How can an antibody grip a surface where arginines and glutamates, which are costly to strip of water, surround a small nonpolar stretch of isoleucine, proline and leucine? That is the problem posed by this site on Protein TonB from Azospirillaceae, which spans helices, strands and loops.

Target sequence: MSDLEPLFRPRLQYPERALRLRREGRVIVEFRIGNDGAPQDVRVVEAIPPGLFEQSALRYAAGLRYHPGEKPPHPAETMGRERDRQRLEVRFEMRGQA

Starting antibody Fv: VH: QVQLQESGPGLVKPSETLSLTCTVSGFLDGNYNWHWVRQAPGKGLEWLGVIMGGGNTKYNTPFTSRLTISVDTSKNQFSLKLSSVTAADTAVYYCARRDDTPIDHWGQGTLVTVSS VL: EIVLTQSPDFQSVTPKEKVTITCRASQSVEDYLHWYQQKPDQSPKLLIKHANELESGIPSRFSGSGSGTDFTLTINSLEAEDAATYYCQQGYRTLATFGQGTKLEIK

The predicted pose of the binder on its target:
Amino acid sequence: MSDLEPLFRPRLQYPERALRLRREGRVIVEFRIGNDGAPQDVRVVEAIPPGLFEQSALRYAAGLRYHPGEKPPHPAETMGRERDRQRLEVRFEMRGQA
Amino acid sequence: QVQLQESGPGLVKPSETLSLTCTVSGFLDGNYNWHWVRQAPGKGLEWLGVIMGGGNTKYNTPFTSRLTISVDTSKNQFSLKLSSVTAADTAVYYCARRDDTPIDHWGQGTLVTVSS
Amino acid sequence: EIVLTQSPDFQSVTPKEKVTITCRASQSVEDYLHWYQQKPDQSPKLLIKHANELESGIPSRFSGSGSGTDFTLTINSLEAEDAATYYCQQGYRTLATFGQGTKLEIK
Repeated sequence: MSDLEPLFRPRLQYPERALRLRREGRVIVEFRIGNDGAPQDVRVVEAIPPGLFEQSALRYAAGLRYHPGEKPPHPAETMGRERDRQRLEVRFEMRGQA
Repeated sequence: QVQLQESGPGLVKPSETLSLTCTVSGFLDGNYNWHWVRQAPGKGLEWLGVIMGGGNTKYNTPFTSRLTISVDTSKNQFSLKLSSVTAADTAVYYCARRDDTPIDHWGQGTLVTVSS
Repeated sequence: EIVLTQSPDFQSVTPKEKVTITCRASQSVEDYLHWYQQKPDQSPKLLIKHANELESGIPSRFSGSGSGTDFTLTINSLEAEDAATYYCQQGYRTLATFGQGTKLEIK
């Protein structure tokens, strides 16, 4: 998990069909943090189960906002790779949905 | 009720590209995933890959260098291209829809023979 | 890769008998295990979804059970029309896999 903390997290929307079917799941997404702090090239790495949660996870990840790029104390080899590639597990659990 | 129909050449020469199209009798609903599965004569089912809403694809590992799945939403079609075919690629090819993890609809299948 | 191993590969059965087919997954697939019937020269047809949910239009003599790694398809009173090959499939991961198939023939 990235050590970078987003400045803003949008509300995760539970897909209506998954609620009706009472499905829970998780999606692993991957993206780069752009210079303006917005995620770029957001994609699904894996969905468990597939077919229900991917669009919600992609929208959630695309709505994250990070600190805009700053000059790091240690040069590009570490900061560039970590900011350039983020992997996040987005979880969908029924306990939060009543 | 959705219906799926495969179309394309039944005979392909070795080293060429196998190209198939699946026509979906409604629209390509982005809430479903669209799959290709094949079955060599007398053999079991082999999953090839999927195209998901938004255009994202996943391919079975042996096919990652040869397989392309694409979609044309204006024609309600998704397609398969398998490059550099050999006799081992002779099979019945099915297009299919996945809903809530099972594949709930299958096309009729089309036999593709790879022969000189 | 999640490997699904079916047993038996082939079974010759008498009508009205109970038939049991098993599917073992190499790792847990929870209840995302589905069963298909394929008759000669036909497309596969979904029978059982999510381990134990009978698909609409499928006769009640078919049932499924199990979770995790061990799953069973049961035909309680075999009919002649049930002669077919049966496949399990995991829907746990995007990379789907099928079992090798179980062929049932009628004596």

Numbering is sequential along each chain. Antibody residues are marked heavy or light, and all others belong to the target. The structures are computed models, so every effect on binding is a prediction rather than a measurement. Each variant is compared with the parent, the best design up to that point.

Problem: Would the light T94N variant be preferred over the parent for engaging the target?

Solution: No, the parent is predicted to bind far better. Light T94, in CDR-L3, hydrogen bonds to target E46 through both backbone and side chain. Asparagine is also polar, but its longer side chain may fit this loop poorly. The variant has no reliable bound model, so the cause remains uncertain.

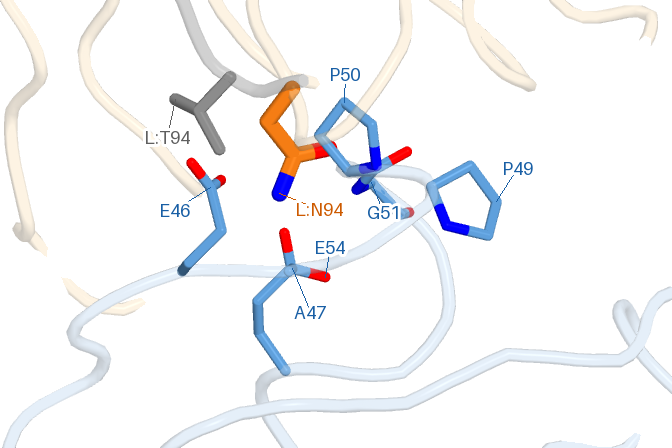
Light T94N laid onto the parent's pose, with the old side chain gray, the new one orange, and target residues including E46 and A47 blue. In every panel, a dashed line is a polar contact in that particular model; a bond that most other predictions lack is treated as absent in the text.

Problem: Does the light Y32A variant gain or lose affinity compared with the parent?

Solution: It loses a great deal of predicted affinity. Light Y32, in CDR-L1, rests against target P49, and aromatic rings are good partners for proline. Alanine probably cannot fill that space, although its complex is too uncertain to show contacts.

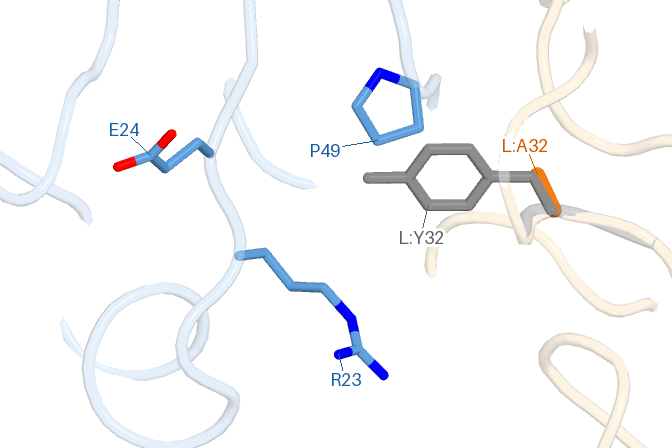
Light Y32A laid onto the parent's pose, beside target R23, E24 and P49.

Problem: With light Y32I, is binding tightened or loosened?

Solution: Greatly loosened, by the look of the prediction. Isoleucine offers more nonpolar bulk than alanine, yet again no dependable binding arrangement emerges. This suggests that target P49 needs a flat ring against it, which a branched chain cannot imitate.

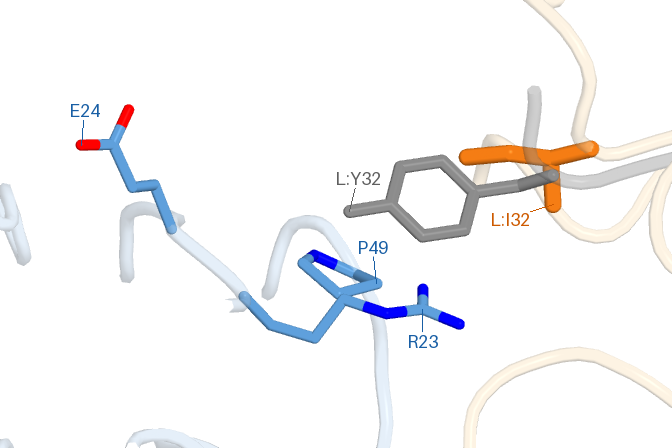
Light Y32I with target R23, E24 and P49.

Problem: Is the effect of heavy N56V on interface affinity enhancing, neutral or detrimental?

Solution: Neutral, as modelled, so the parent stays. At this CDR-H2 position, asparagine and valine both merely graze target L58. Elsewhere, light R93 loses its packing against target E46 at no evident net cost.

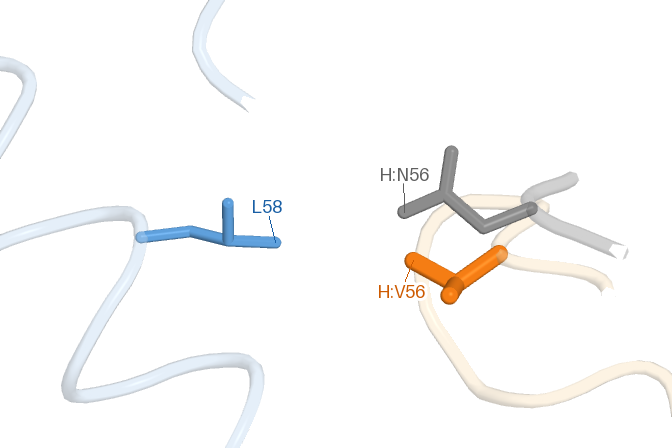
Heavy N56V with target L58.

Problem: Would the heavy N56L variant be preferred over the parent?

Solution: Yes, it is predicted to bind far better, and it becomes the parent. Where asparagine only brushes target L58, leucine lies against E54, and heavy K58 gains a hydrogen bond to the backbone of target V44. Glutamate has methylene groups behind its charge that can accept such packing. The benefit plausibly comes from turning a marginal contact into a firm one.

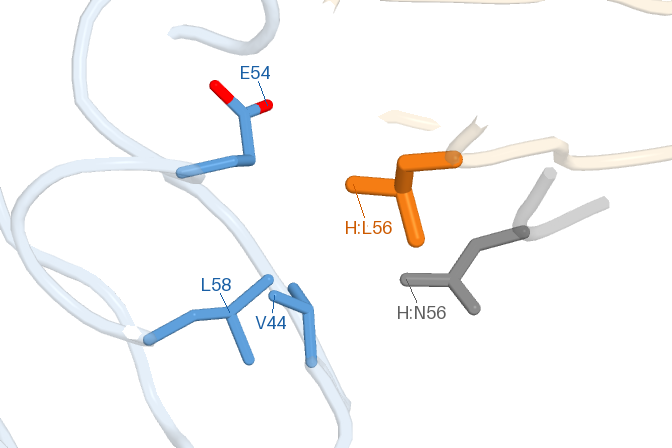
Heavy N56L with target V44, E54 and L58.

Problem: Does heavy R98Q gain or lose affinity for the target?

Solution: It gains predicted affinity and is carried forward. Arginine at this CDR-H3 position leans on target P50, whereas glutamine hydrogen bonds to that residue's backbone. Heavy N33 also gains a hydrogen bond to the backbone of target G51. A compact, neutral amide seems to suit this loop's main chain better than a long cation does.

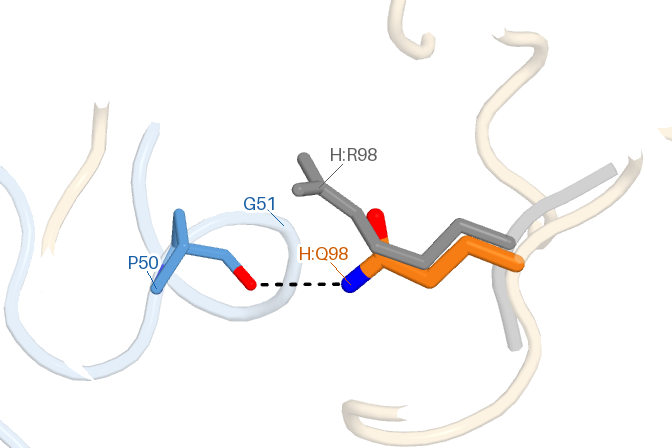
Heavy R98Q with target P50 and G51.

Problem: With light E55L, is binding tightened or loosened?

Solution: Seemingly neither, according to the prediction, and the edit is not kept. This CDR-L2 position makes no lasting contact with the target as either glutamate or leucine, which probably explains why removing its charge matters so little.

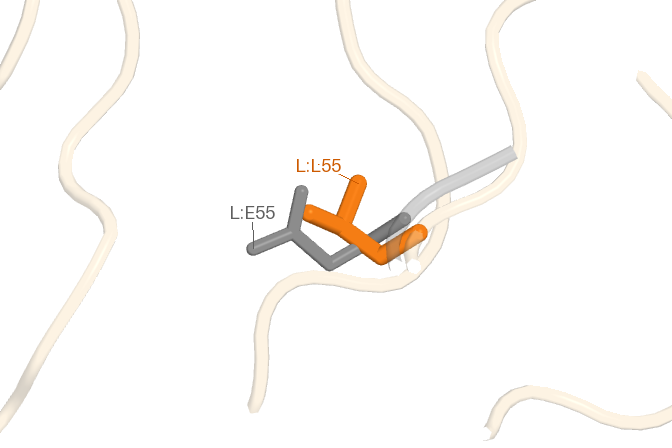
Light E55L, with no target residue close enough to draw.

Problem: In the parent carrying heavy N56L/R98Q, is light Y32A enhancing, neutral or detrimental?

Solution: Strongly detrimental to computed affinity. The ring that meets target P49 is removed, and once more the antibody cannot be placed with confidence. The two heavy edits apparently do not make that ring dispensable.

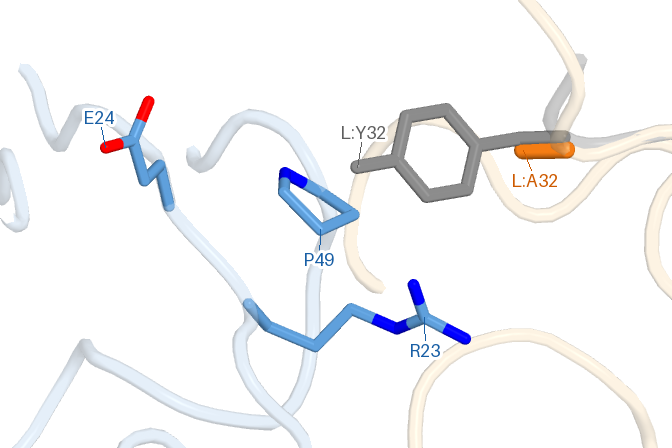
Light Y32A superimposed on the parent's pose, near target R23, E24 and P49.

Problem: Would heavy D100I be preferred over the parent for engaging the target?

Solution: No, the parent is expected to bind far better. Heavy D100, in CDR-H3, touches target L21 and forms a salt bridge with R23. Isoleucine nestles among target R17, L21 and L52 but cannot pair with a charge. Light H50 also loses its hydrogen bond to target R23, and light R93 its packing on target E46. Although light D31 picks up a salt bridge with R23, neither this nor the added nonpolar contact appears to replace the original network.

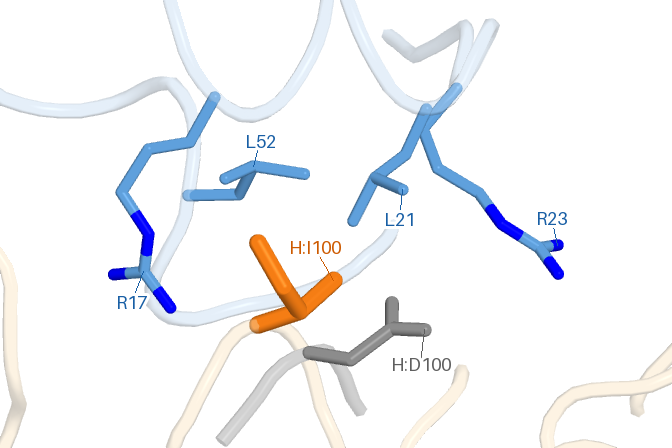
Heavy D100I with target R17, L21, R23 and L52.

Problem: Does the heavy L56F variant gain or lose affinity?

Solution: It loses predicted affinity by a wide margin. Leucine sits against target E54, while phenylalanine settles on L58 instead. The rigid ring may be too bulky for leucine's place, and its new contact seems a poor exchange.

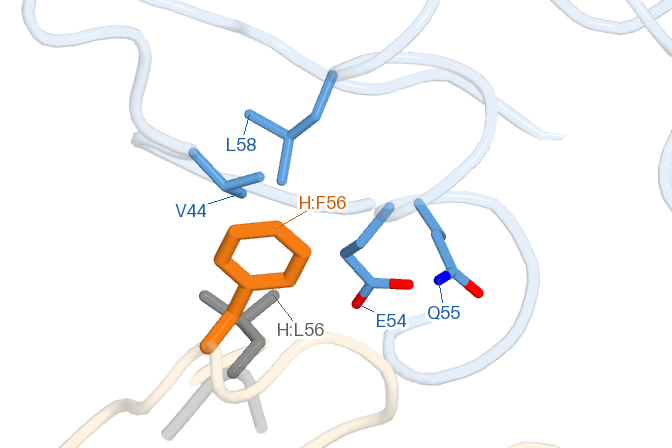
Heavy L56F with target V44, E54, Q55 and L58.

Problem: With heavy L56S, is binding to the target tightened or loosened?

Solution: Seemingly neither in the model, so leucine stays. Serine leaves target E54 to touch R43 and V44, hydrogen bonding to the V44 backbone. Its neighbours rearrange too. Heavy N33 gives up target G51 for a hydrogen bond to E54, heavy M52 moves from target E54 to V44, and the heavy G30 backbone bonds to target Q55. These gains appear to balance the losses, so the position need not be hydrophobic.

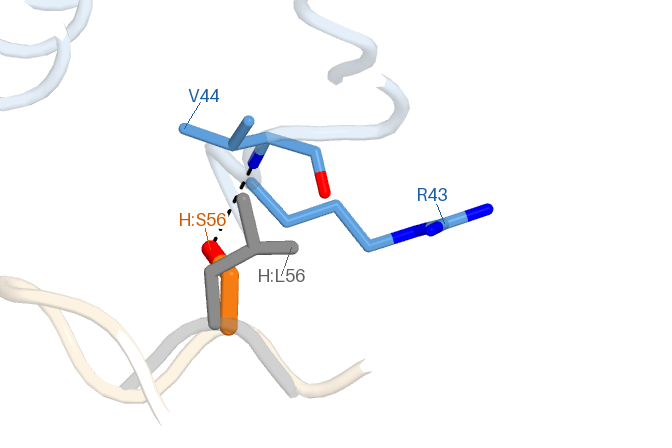
Heavy L56S, with the parent laid onto the variant's pose, beside target R43 and V44.

Problem: How should light Y92W be classified: enhancing, neutral or detrimental?

Solution: Detrimental, with a large predicted loss. Light Y92, in CDR-L3, lies against target I48 and hydrogen bonds to R26. Tryptophan keeps the packing but loses the bond, presumably because it has no hydroxyl to accept one from arginine. Heavy Q98 also loses its bond to the target P50 backbone, and light R93 its packing on target E46, so the larger ring may disturb the wider fit.

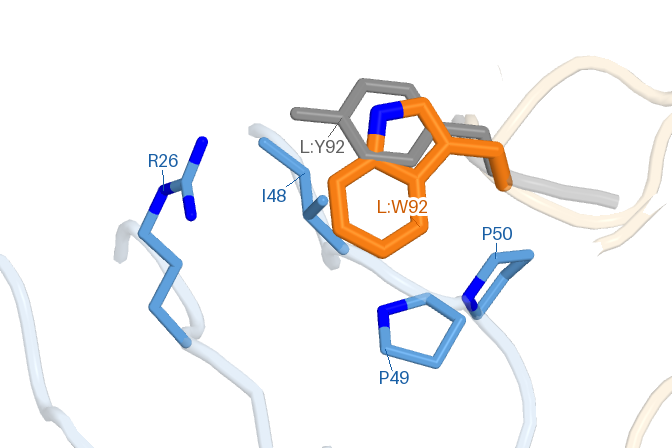
Light Y92W with target R26, I48, P49 and P50.

Problem: Would the light G91D variant be preferred over the parent?

Solution: No, modelled binding is far better for the parent. Light G91, in CDR-L3, just skims target P49 and P50. Aspartate would add bulk and charge beside two nonpolar rings, and it could strain a loop shaped around glycine. With no trustworthy complex for the variant, both explanations are conjecture.

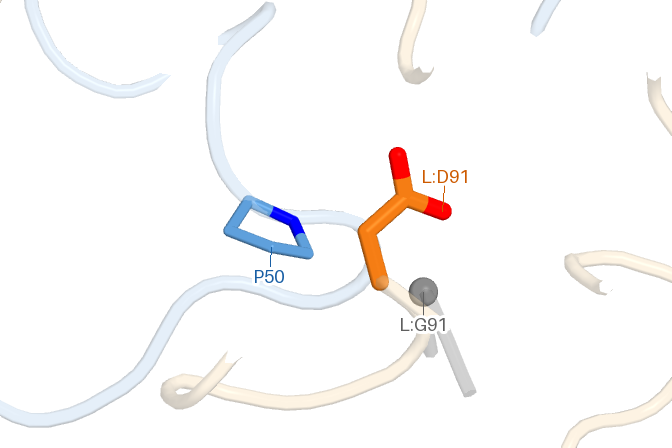
Light G91D with target P50.

Problem: Does light Y32F gain or lose affinity compared with the parent?

Solution: Neither; predicted affinity is conserved, and tyrosine is retained. Phenylalanine keeps the contact with target P49 and also touches R23. Set beside the alanine and isoleucine variants, this suggests that the aromatic ring matters here while the hydroxyl is optional.

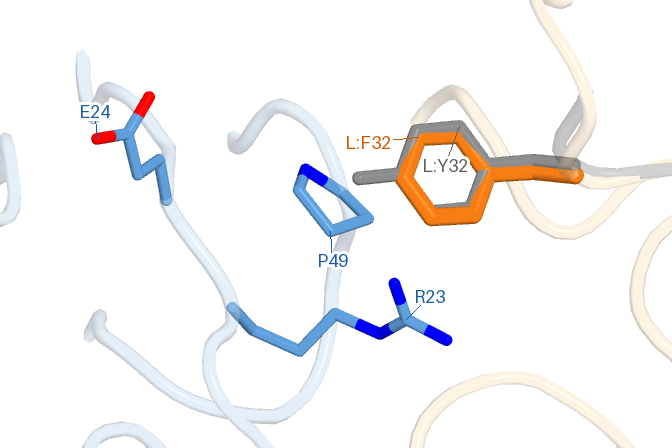
Light Y32F with target R23, E24 and P49.

Problem: With light L95P, is binding tightened or loosened?

Solution: Tightened, by the look of the model, and this variant becomes the parent. Neither residue at this CDR-L3 position keeps steady contact with the target. Heavy M52 gains packing on target G51, while light T94 loses its hydrogen bonds to target E46 and the A47 backbone. These contacts do not explain the gain. Proline restricts the backbone and may hold the loop in a favourable shape.

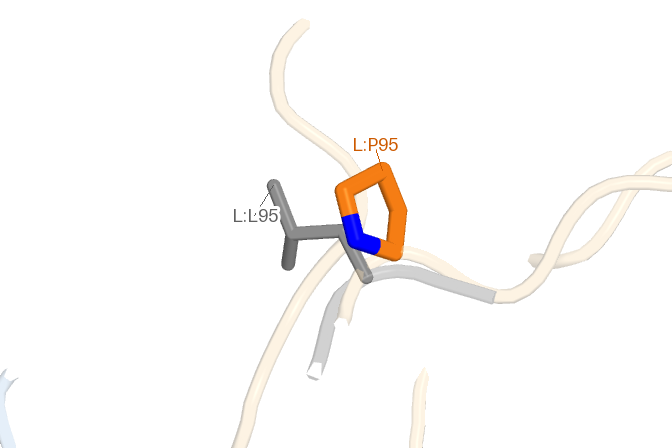
Light L95P, with no target residue near enough to be shown.

Problem: Is heavy M52K enhancing, neutral or detrimental for interface affinity?

Solution: Sharply detrimental in the prediction, so methionine stays. Heavy M52, in CDR-H2, covers target G51 and E54. Lysine still touches E54 and adds a salt bridge to it, but both lysine and heavy N33 lack the parent's packing on target G51. Heavy L56 shifts from target E54 to L58, and heavy K58 gains a bond to the target V45 backbone. The new ion pair probably cannot repay the lost packing and the cost of desolvating lysine.

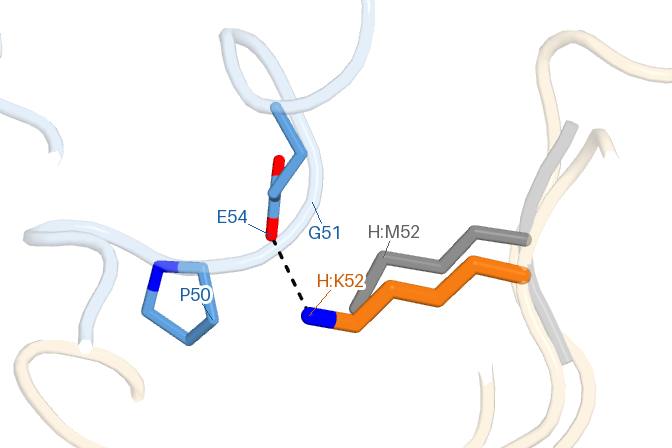
Heavy M52K with target P50, G51 and E54.

The best design overall carries heavy N56L/R98Q and light L95P, and it is predicted to bind far better than the starting antibody.

Final sequence: VH: QVQLQESGPGLVKPSETLSLTCTVSGFLDGNYNWHWVRQAPGKGLEWLGVIMGGGLTKYNTPFTSRLTISVDTSKNQFSLKLSSVTAADTAVYYCARQDDTPIDHWGQGTLVTVSS VL: EIVLTQSPDFQSVTPKEKVTITCRASQSVEDYLHWYQQKPDQSPKLLIKHANELESGIPSRFSGSGSGTDFTLTINSLEAEDAATYYCQQGYRTPATFGQGTKLEIK

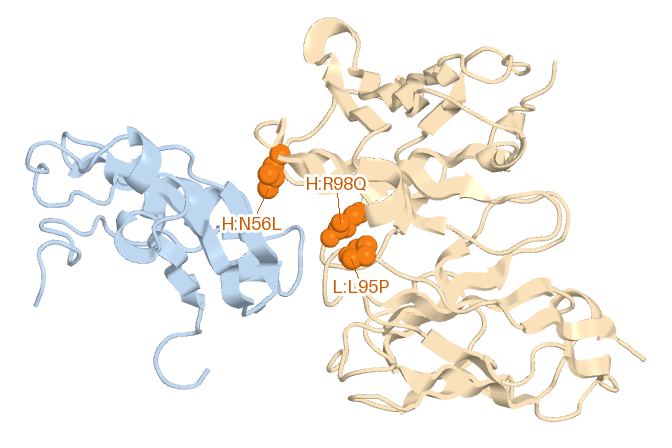
The whole final complex, with the target pale blue, the antibody pale orange, and side chains that differ from the start as orange spheres.

What does this target want from a binder? The predictions favour a close fit around its P49, P50 and G51 loop: an aromatic ring at light 32, glycine at light 91, glutamine at heavy 98 to bond with the backbone, and methionine rather than lysine at heavy 52. The surrounding arginines take polar partners. Heavy D100 and light H50 meet target R23, light Y92 meets target R26, and heavy D99 meets target R17, although only heavy D100 and light Y92 are tested by edits.

At heavy 56, leucine and serine fare about equally through different contacts, and proline at light 95 seems to help indirectly. The predictions argue against removing the ring at light 32, enlarging heavy 56 to phenylalanine or light 92 to tryptophan, placing aspartate at light 91 or asparagine at light 94, and trading the charge at heavy 100 for nonpolar contact.